A lone lysine on a strand, flanked by glutamates from a nearby loop and helix, marks this site on Streptococcus ADP-ribose pyrophosphatase. The binder is a nanobody. All structures and outcomes here are computed, and no experiment supports them.

Target sequence: MIFHNGAVCVLAVTDEQKLILVKQYRKAIEAVSYEIPAGKLEVGENTDPVAAALRELEEETAYTGKLELLYDFYSAIGFCNEKLKLYRASDLTKVENPRPQDEDETLEVLEVSLEEAKELIQSGHICDAKTIMAVQYWELQKK

Starting nanobody: QVQLVESGGGLVQPGRSLRLSCAASGYITVPKRMAWYRQAPGKQRELVASIRRGGRANYADSVKGRFTISRDNGKNTVYLQMNSLKPEDTAVYYCNVDDDDYWGQGTQVTVSS

Computed backbone of the complex, before any changes:
């Protein structure tokens, strides 16, 4: 059984109606996956998961905002006990802090329209449950 | 092809130091989180330290003040400087990338008088 402290992830849509994604190599599928910003909760962070989610958003994308919890769910309930907390970010702004030193880290962030996100799901570049869930939630909110 | 190669372990006396390294080759992106775990015989693998892409580190209470994690993003390499080693630090040490359930062979650290 795989034991986890849980994880946080963020649905972040800019004023220009662009979803913020990050590229992440995943050994399990031997491919780069396009995913909403996310991170494992470290020891002690489970008492303030909102602060942890803001830190992940800022570190991975240079955005900050106001977070609202949407879902608290098991990512693979038949396999492990990892719980994810999916937040929606509003009032998104860019943080002016220095970026990480490497240009590769800058190129790892994408901003995509809803239509582009749906195309990425069909092509398999978006292939992870939390990210598909976030795209579907976003689409439903635009009705 | 992704590969994790841990090195730097050995047999040392209490109070001595070791420096571990782990090269994560074949990654296309810079890992968001790199970490060191350890596993003693008959025990579960436990987190020792983790470090984010920007350098923010977290430590298990048992190693705070004695161990320092660092990383070189240009080489996708993570390090663990282990000072003031104790017999209870004896374990196989493994590095980990982005919480993937993928592990190398590890490197043995034995602290014994």
């Amino acid at each position: 059984m795989i034991f986890h402290n849980g994880a946080v992830c963020v649905l972040a849509v800019t004023d220009e109606q662009k979803l913020i994604l990050v590229k992440q190599y995943r050994k399990a599928i031997e491919a780069v996956s396009y995913e909403i910003p996310a991170g494992k909760l470290e020891v002690g962070e489970n008492t303030d998961p909102v602060a942890a989610a803001l830190r992940e958003l800022e570190e991975e994308t240079a955005y900050t905002g106001k977070l609202e919890l949407l879902y608290d769910f098991y990512s693979a309930i038949g396999f492990c006990n990892e719980k994810l907390k999916l937040y929606r970010a509003s009032d998104l702004t860019k943080v002016e802090n220095p970026r990480p030193q490497d240009e590769d880290e800058t190129l790892e962030v994408l901003e995509v329209s809803l239509e582009e996100a749906k195309e990425l799901i069909q092509s398999g570049h978006i292939c992870d449950a939390k990210t598909i869930m976030a795209v579907q939630y976003w689409e439903l909110q635009k009705k | 092809q992704v590969q994790l190669v841990e090195s730097g372990g050995g047999l040392v006396q209490p109070g001595r130091s070791l420096r571990l390294s782990c090269a994560a080759s074949g990654y296309i992106t810079v890992p968001k989180r790199m970490a060191w775990y350890r596993q003693a015989p008959g025990k579960q693998r436990e987190l020792v330290a983790s470090i984010r892409r920007g350098g923010r580190a977290n430590y298990a209470d048992s190693v705070k003040g004695r161990f320092t994690i660092s990383r070189d993003n240009g080489k996708n390499t993570v390090y663990l400087q282990m000072n003031s080693l104790k017999p209870e630090d004896t374990a196989v040490y493994y590095c980990n990338v982005d919480d993937d359930d993928y592990w190398g062979q590890g490197t043995q650290v034995t602290v014994s008088s």

Numbering runs sequentially along each chain, with no antibody scheme. Every swap is in the binder, and each variant is compared with the working design, the best one so far.

## Variant 1: T29K

In CDR1, T29 rests against target K23 and E108 and hydrogen-bonds to the backbone of target Y25. True or false: T29K changes predicted binding very little.

Result: False; it deteriorates. The variant cannot be placed reliably on the target. A long, positive side chain may fit poorly beside target K23.

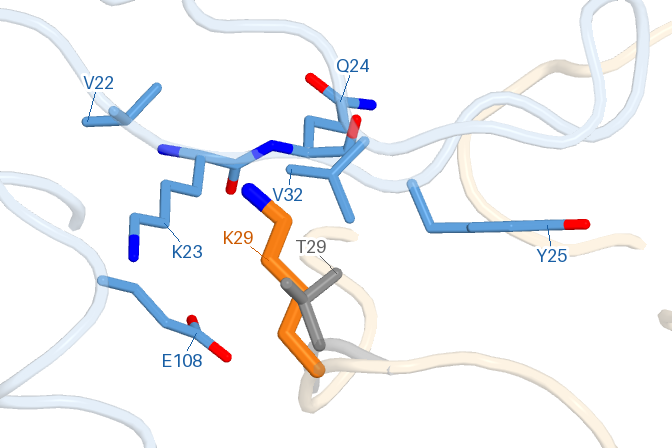
T29K, overlaid on the starting pose near target K23, Y25 and E108, with the old side chain gray, the new one orange and target residues blue. The close-ups each come from a single predicted structure, whose polar contacts are dashed; the text follows the consensus of the predictions, so the two can differ.

## Variant 2: R52H

R52 in CDR2 forms salt bridges with target E42 and E56 and a hydrogen bond to the target's K40 backbone. Is R52H predicted to harm or help the complex?

Result: Neither; it is roughly neutral, and R52 stays. Histidine makes only a hydrogen bond to E42, so the salt bridges appear dispensable.

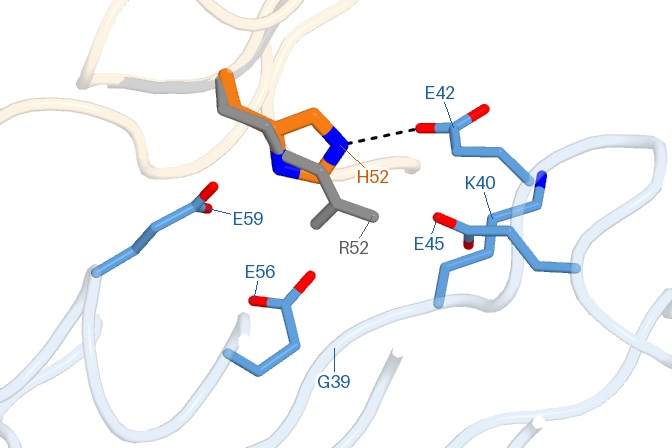
R52H with target K40, E42 and E56.

## Variant 3: G54V

G54, also in CDR2, has no lasting contact with the target. Is the G54V variant modelled as a stronger or a weaker binder?

Result: Stronger, and V54 enters the working design. Valine lies against target E59, probably filling space that glycine leaves empty.

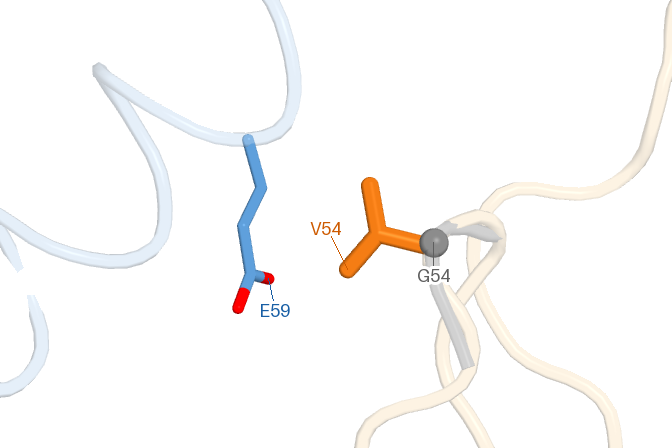
G54V beside target E59.

## Variant 4: I28A and D100E

I28 in CDR1 touches target Y25 and V32, while D100 in CDR3 touches target K27. Do I28A and D100E make a better predicted binder?

Result: Yes, and both are kept. Binder A28 still meets Y25, and binder T29 takes up the V32 contact. E100 lies along target R26 and K27 and hydrogen-bonds to the backbone of target K27 and A28. Glutamate's extra reach plausibly helps, though neither swap is tested alone.

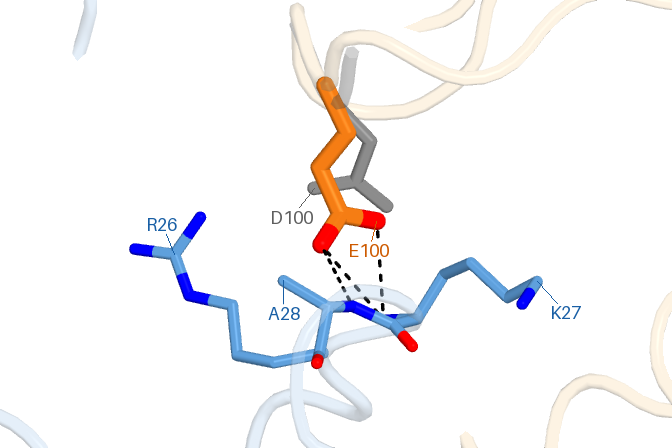
D100E with target R26, K27 and A28.

## Variant 5: V54R

V54 sits against target E59. True or false: V54R leaves expected binding much the same.

Result: False; it deteriorates. Despite its opposite charge, arginine only grazes E59, suggesting that compact shape matters more than charge here.

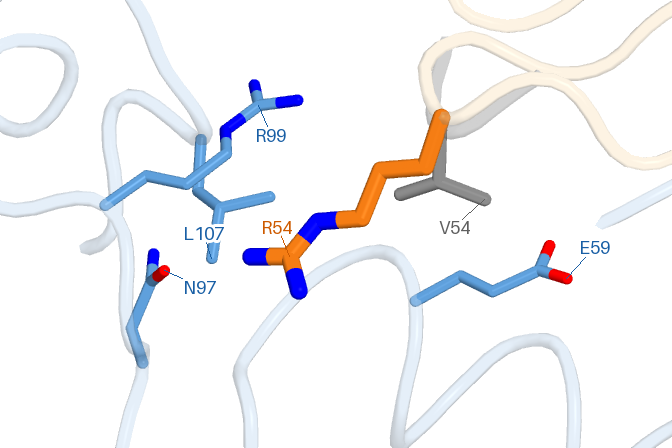
V54R near target E59 and R99.

## Variant 6: V30R and R52K

The backbone of V30 in CDR1 hydrogen-bonds to target E108, and R52 engages target K40, E42 and E56. Are V30R and R52K harmful or helpful to the modelled complex?

Result: Neither, so both are set aside. R30 adds a salt bridge to E108, K52 retains only the one to E56, and binder R33 stops packing against K40. The swaps may offset each other, or each may matter little.

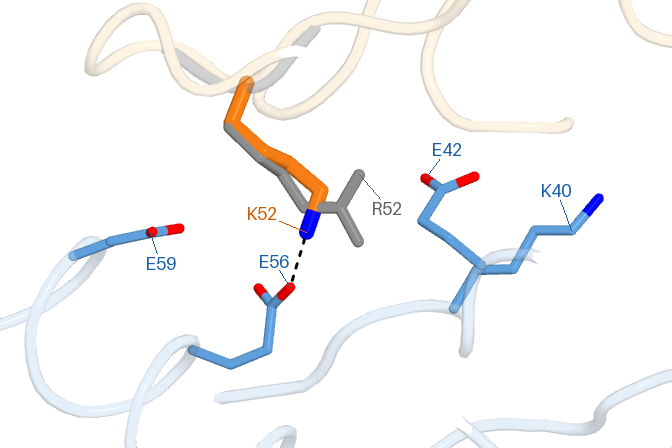
R52K with target K40, E42 and E56.

## Variant 7: T29S and D98A

T29 nestles among target K23, Q24, V32 and E108 and bonds to the Y25 backbone. D98 in CDR3 hydrogen-bonds to target Q24. Do T29S and D98A give a stronger or a weaker predicted binder?

Result: A much weaker one. S29 keeps the backbone bond but none of the packing, and A98 loses Q24, only brushing target R26. Threonine's methyl group, aspartate's carboxylate or both may be important.

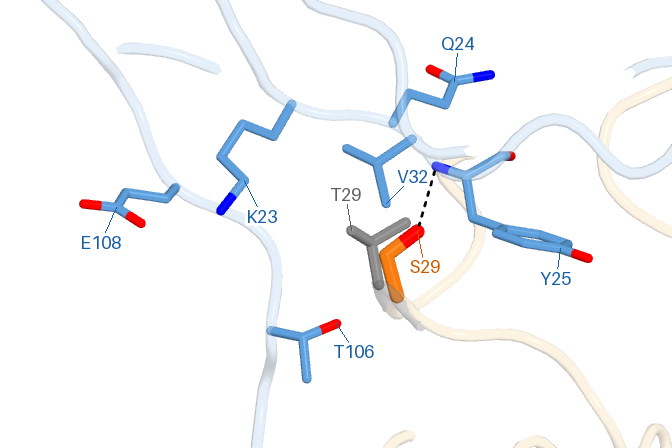
T29S among target K23, Q24, Y25, V32 and E108.

## Variant 8: V30R and R53L

V30 has its backbone bond to target E108, and R53 in CDR2 forms a salt bridge with target E105. Do V30R and R53L improve predicted binding?

Result: Yes, and both join the working design. R30 now hydrogen-bonds to the backbone of target E103 and T106 and touches D104, while L53 lies across target E105, T106 and L107. Binder K32 gains contact with L107, and binder V54 with target P100. The pair seems to grip this loop from two positions, and the credit cannot be divided.

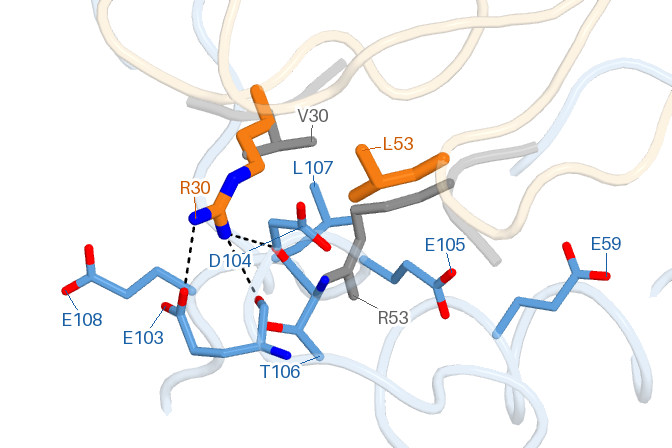
R53L and V30R along the target stretch from E103 to E108.

## Variant 9: R33Y and N58H

R33 in CDR1 lies against target K40, despite their like charges, and forms a salt bridge with target E42. N58 in CDR2 also touches E42. True or false: R33Y with N58H makes little difference to computed binding.

Result: False; it worsens. Y33 still meets K40, but neither new residue holds E42, and binder S50 loses its hydrogen bond there too. Binder R56 gains a bridge to E42, apparently too little to compensate.

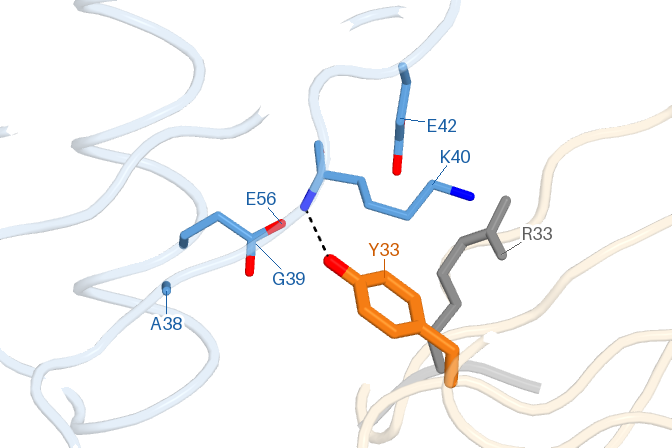
R33Y beside target K40 and E42.

## Variant 10: R52Y and L53I

R52 bonds to target K40, E42 and E56, and L53 covers target E105 to L107. Are R52Y and L53I expected to hurt or help?

Result: They hurt. Y52 touches and hydrogen-bonds to E42 alone, while I53 keeps leucine's partners. Binder V54 loses target P100, and binder R56 its bridge to target E45. Since histidine is tolerated at 52 without salt bridges, tyrosine's bulk or isoleucine's branching may be shifting CDR2.

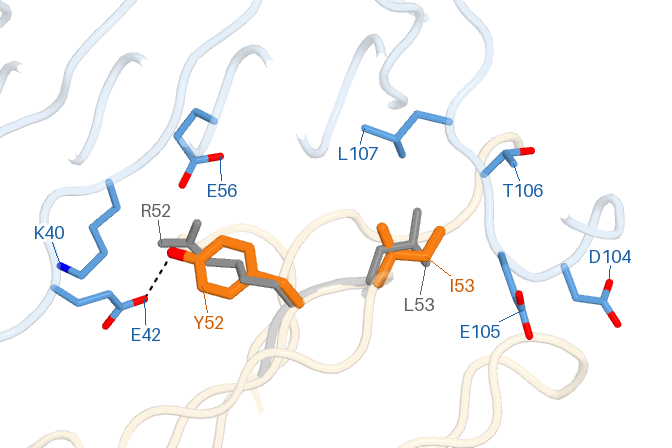
R52Y and L53I with target E42, E56 and E105 to L107.

## Variant 11: R30T and V54R

R30 holds the target loop at E103, D104 and T106, and V54 touches target E59 and P100. With R30T and V54R, is predicted binding stronger or weaker?

Result: Weaker. T30 makes no stable contact, R54 meets only E59, and binder L53 loses target L107. V54R is already unfavorable alone in an earlier design, so the cost of R30T is uncertain.

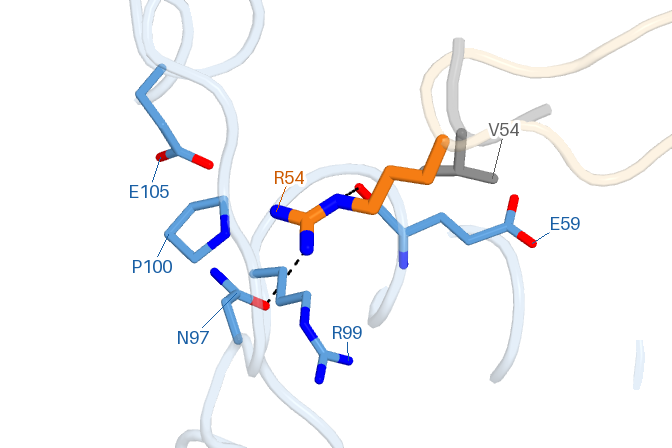
V54R near target E59, R99 and P100.

## Variant 12: R30V and E100D

R30 bonds to the backbone of target E103 and T106, and E100 to that of target K27 and A28. Do R30V and E100D make a better binder in the model?

Result: No, a worse one. V30 only skims its loop, and D100 merely touches K27. Both side chains are probably too short for those hydrogen bonds.

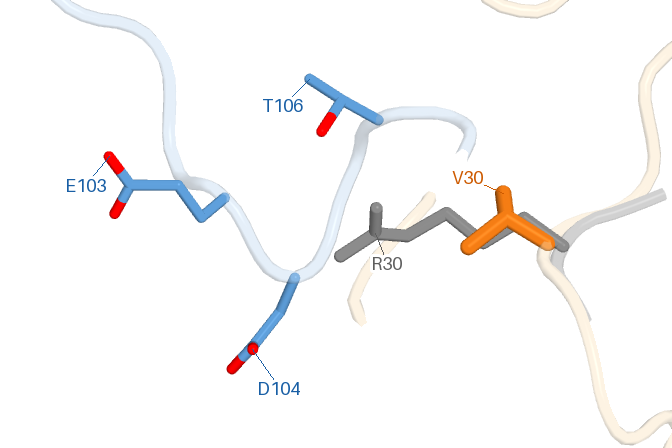
R30V with target E103, D104 and T106.

## Variant 13: L53Y and D98N

L53 rests on target E105 to L107, and D98 hydrogen-bonds to target Q24. True or false: L53Y with D98N hardly alters predicted binding.

Result: False; it deteriorates sharply. Y53 keeps the packing and adds a bond to the E105 backbone, but binder R30 loses both backbone bonds, and N98 scarcely reaches Q24. Tyrosine may crowd the loop. Both large drops involve replacing D98, which suggests that it matters, though it is never changed alone.

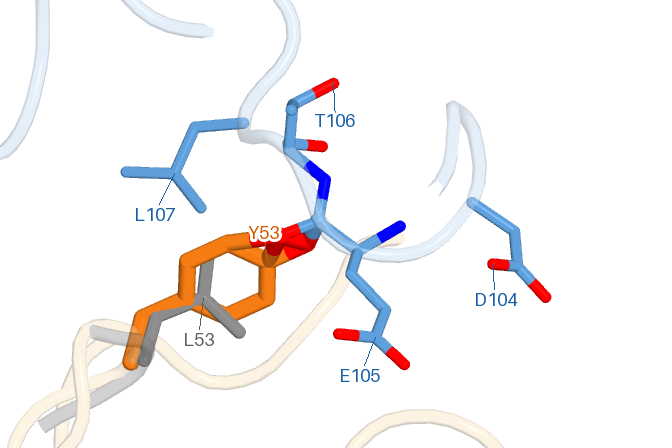
L53Y against target E105, T106 and L107.

## Variant 14: R52K

R52 still bridges to target E42 and E56 and bonds to the K40 backbone. Is R52K by itself harmful or helpful to the computed complex?

Result: Neither, and arginine stays. Lysine keeps only the E56 bridge, again suggesting that this position's full set of bonds is not essential.

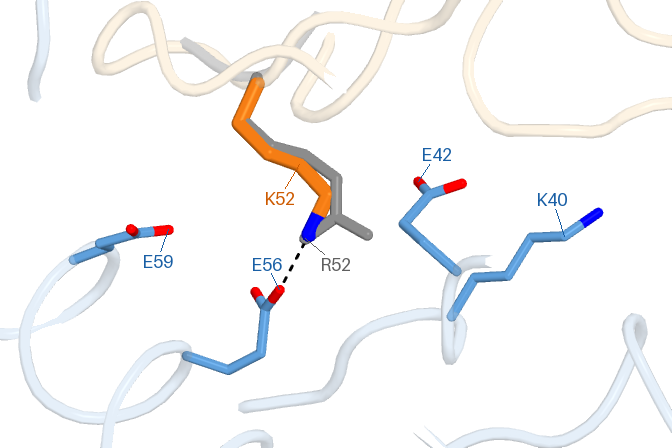
R52K near target K40, E42 and E56.

## Variant 15: V54I and D99N

V54 touches target E59 and P100, and D99 in CDR3 forms a salt bridge with target K40. Should V54I with D99N be modelled as stronger or weaker?

Result: Weaker. I54 keeps E59 but loses P100. N99 still touches K40 and gains a hydrogen bond to target H4, but the salt bridge is gone. The lost charge, the added bulk or both could be responsible.

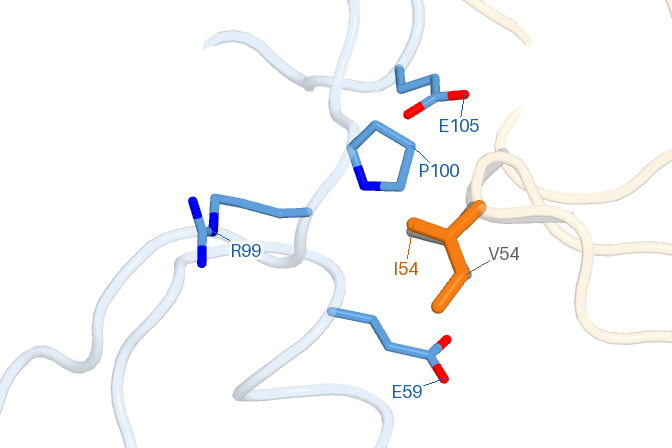
V54I near target E59 and P100.

## What this target wants

The best design is variant 8, carrying I28A, V30R, R53L, G54V and D100E. Its interface is modelled with confidence, and its predicted binding is far better than that of the starting nanobody.

Final sequence: QVQLVESGGGLVQPGRSLRLSCAASGYATRPKRMAWYRQAPGKQRELVASIRLVGRANYADSVKGRFTISRDNGKNTVYLQMNSLKPEDTAVYYCNVDDEDYWGQGTQVTVSS

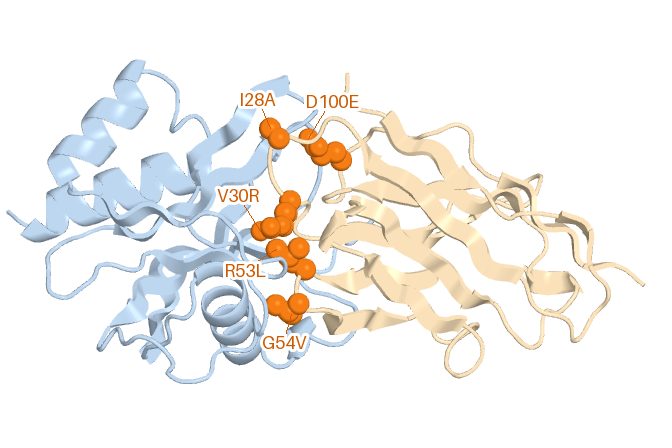
The final complex, with the target pale blue, the binder pale orange and the changed side chains as orange spheres.

The predictions favor compact nonpolar side chains in CDR2: valine at binder 54 against target E59 and P100, and leucine at 53 across target E105 to L107. They also favor side chains long enough to reach the target's loop backbones, namely arginine at binder 30 and glutamate at 100. Only the gain from V54 is shown in isolation.

The favored designs retain binder T29 by target K23 to Y25, D98 at target Q24, D99 at target K40 and R33 at target E42. Binder K32, which bridges to target E60, goes untested. Position 52 is more forgiving, accepting arginine, lysine or histidine.

The predictions argue against lysine at binder 29 and arginine at 54 and, less certainly because the swaps come in pairs, against tyrosine at 33, 52 or 53 and removing the charge at 98 or 99. Although the site is rich in glutamates, adding positive charge is no substitute for a close fit.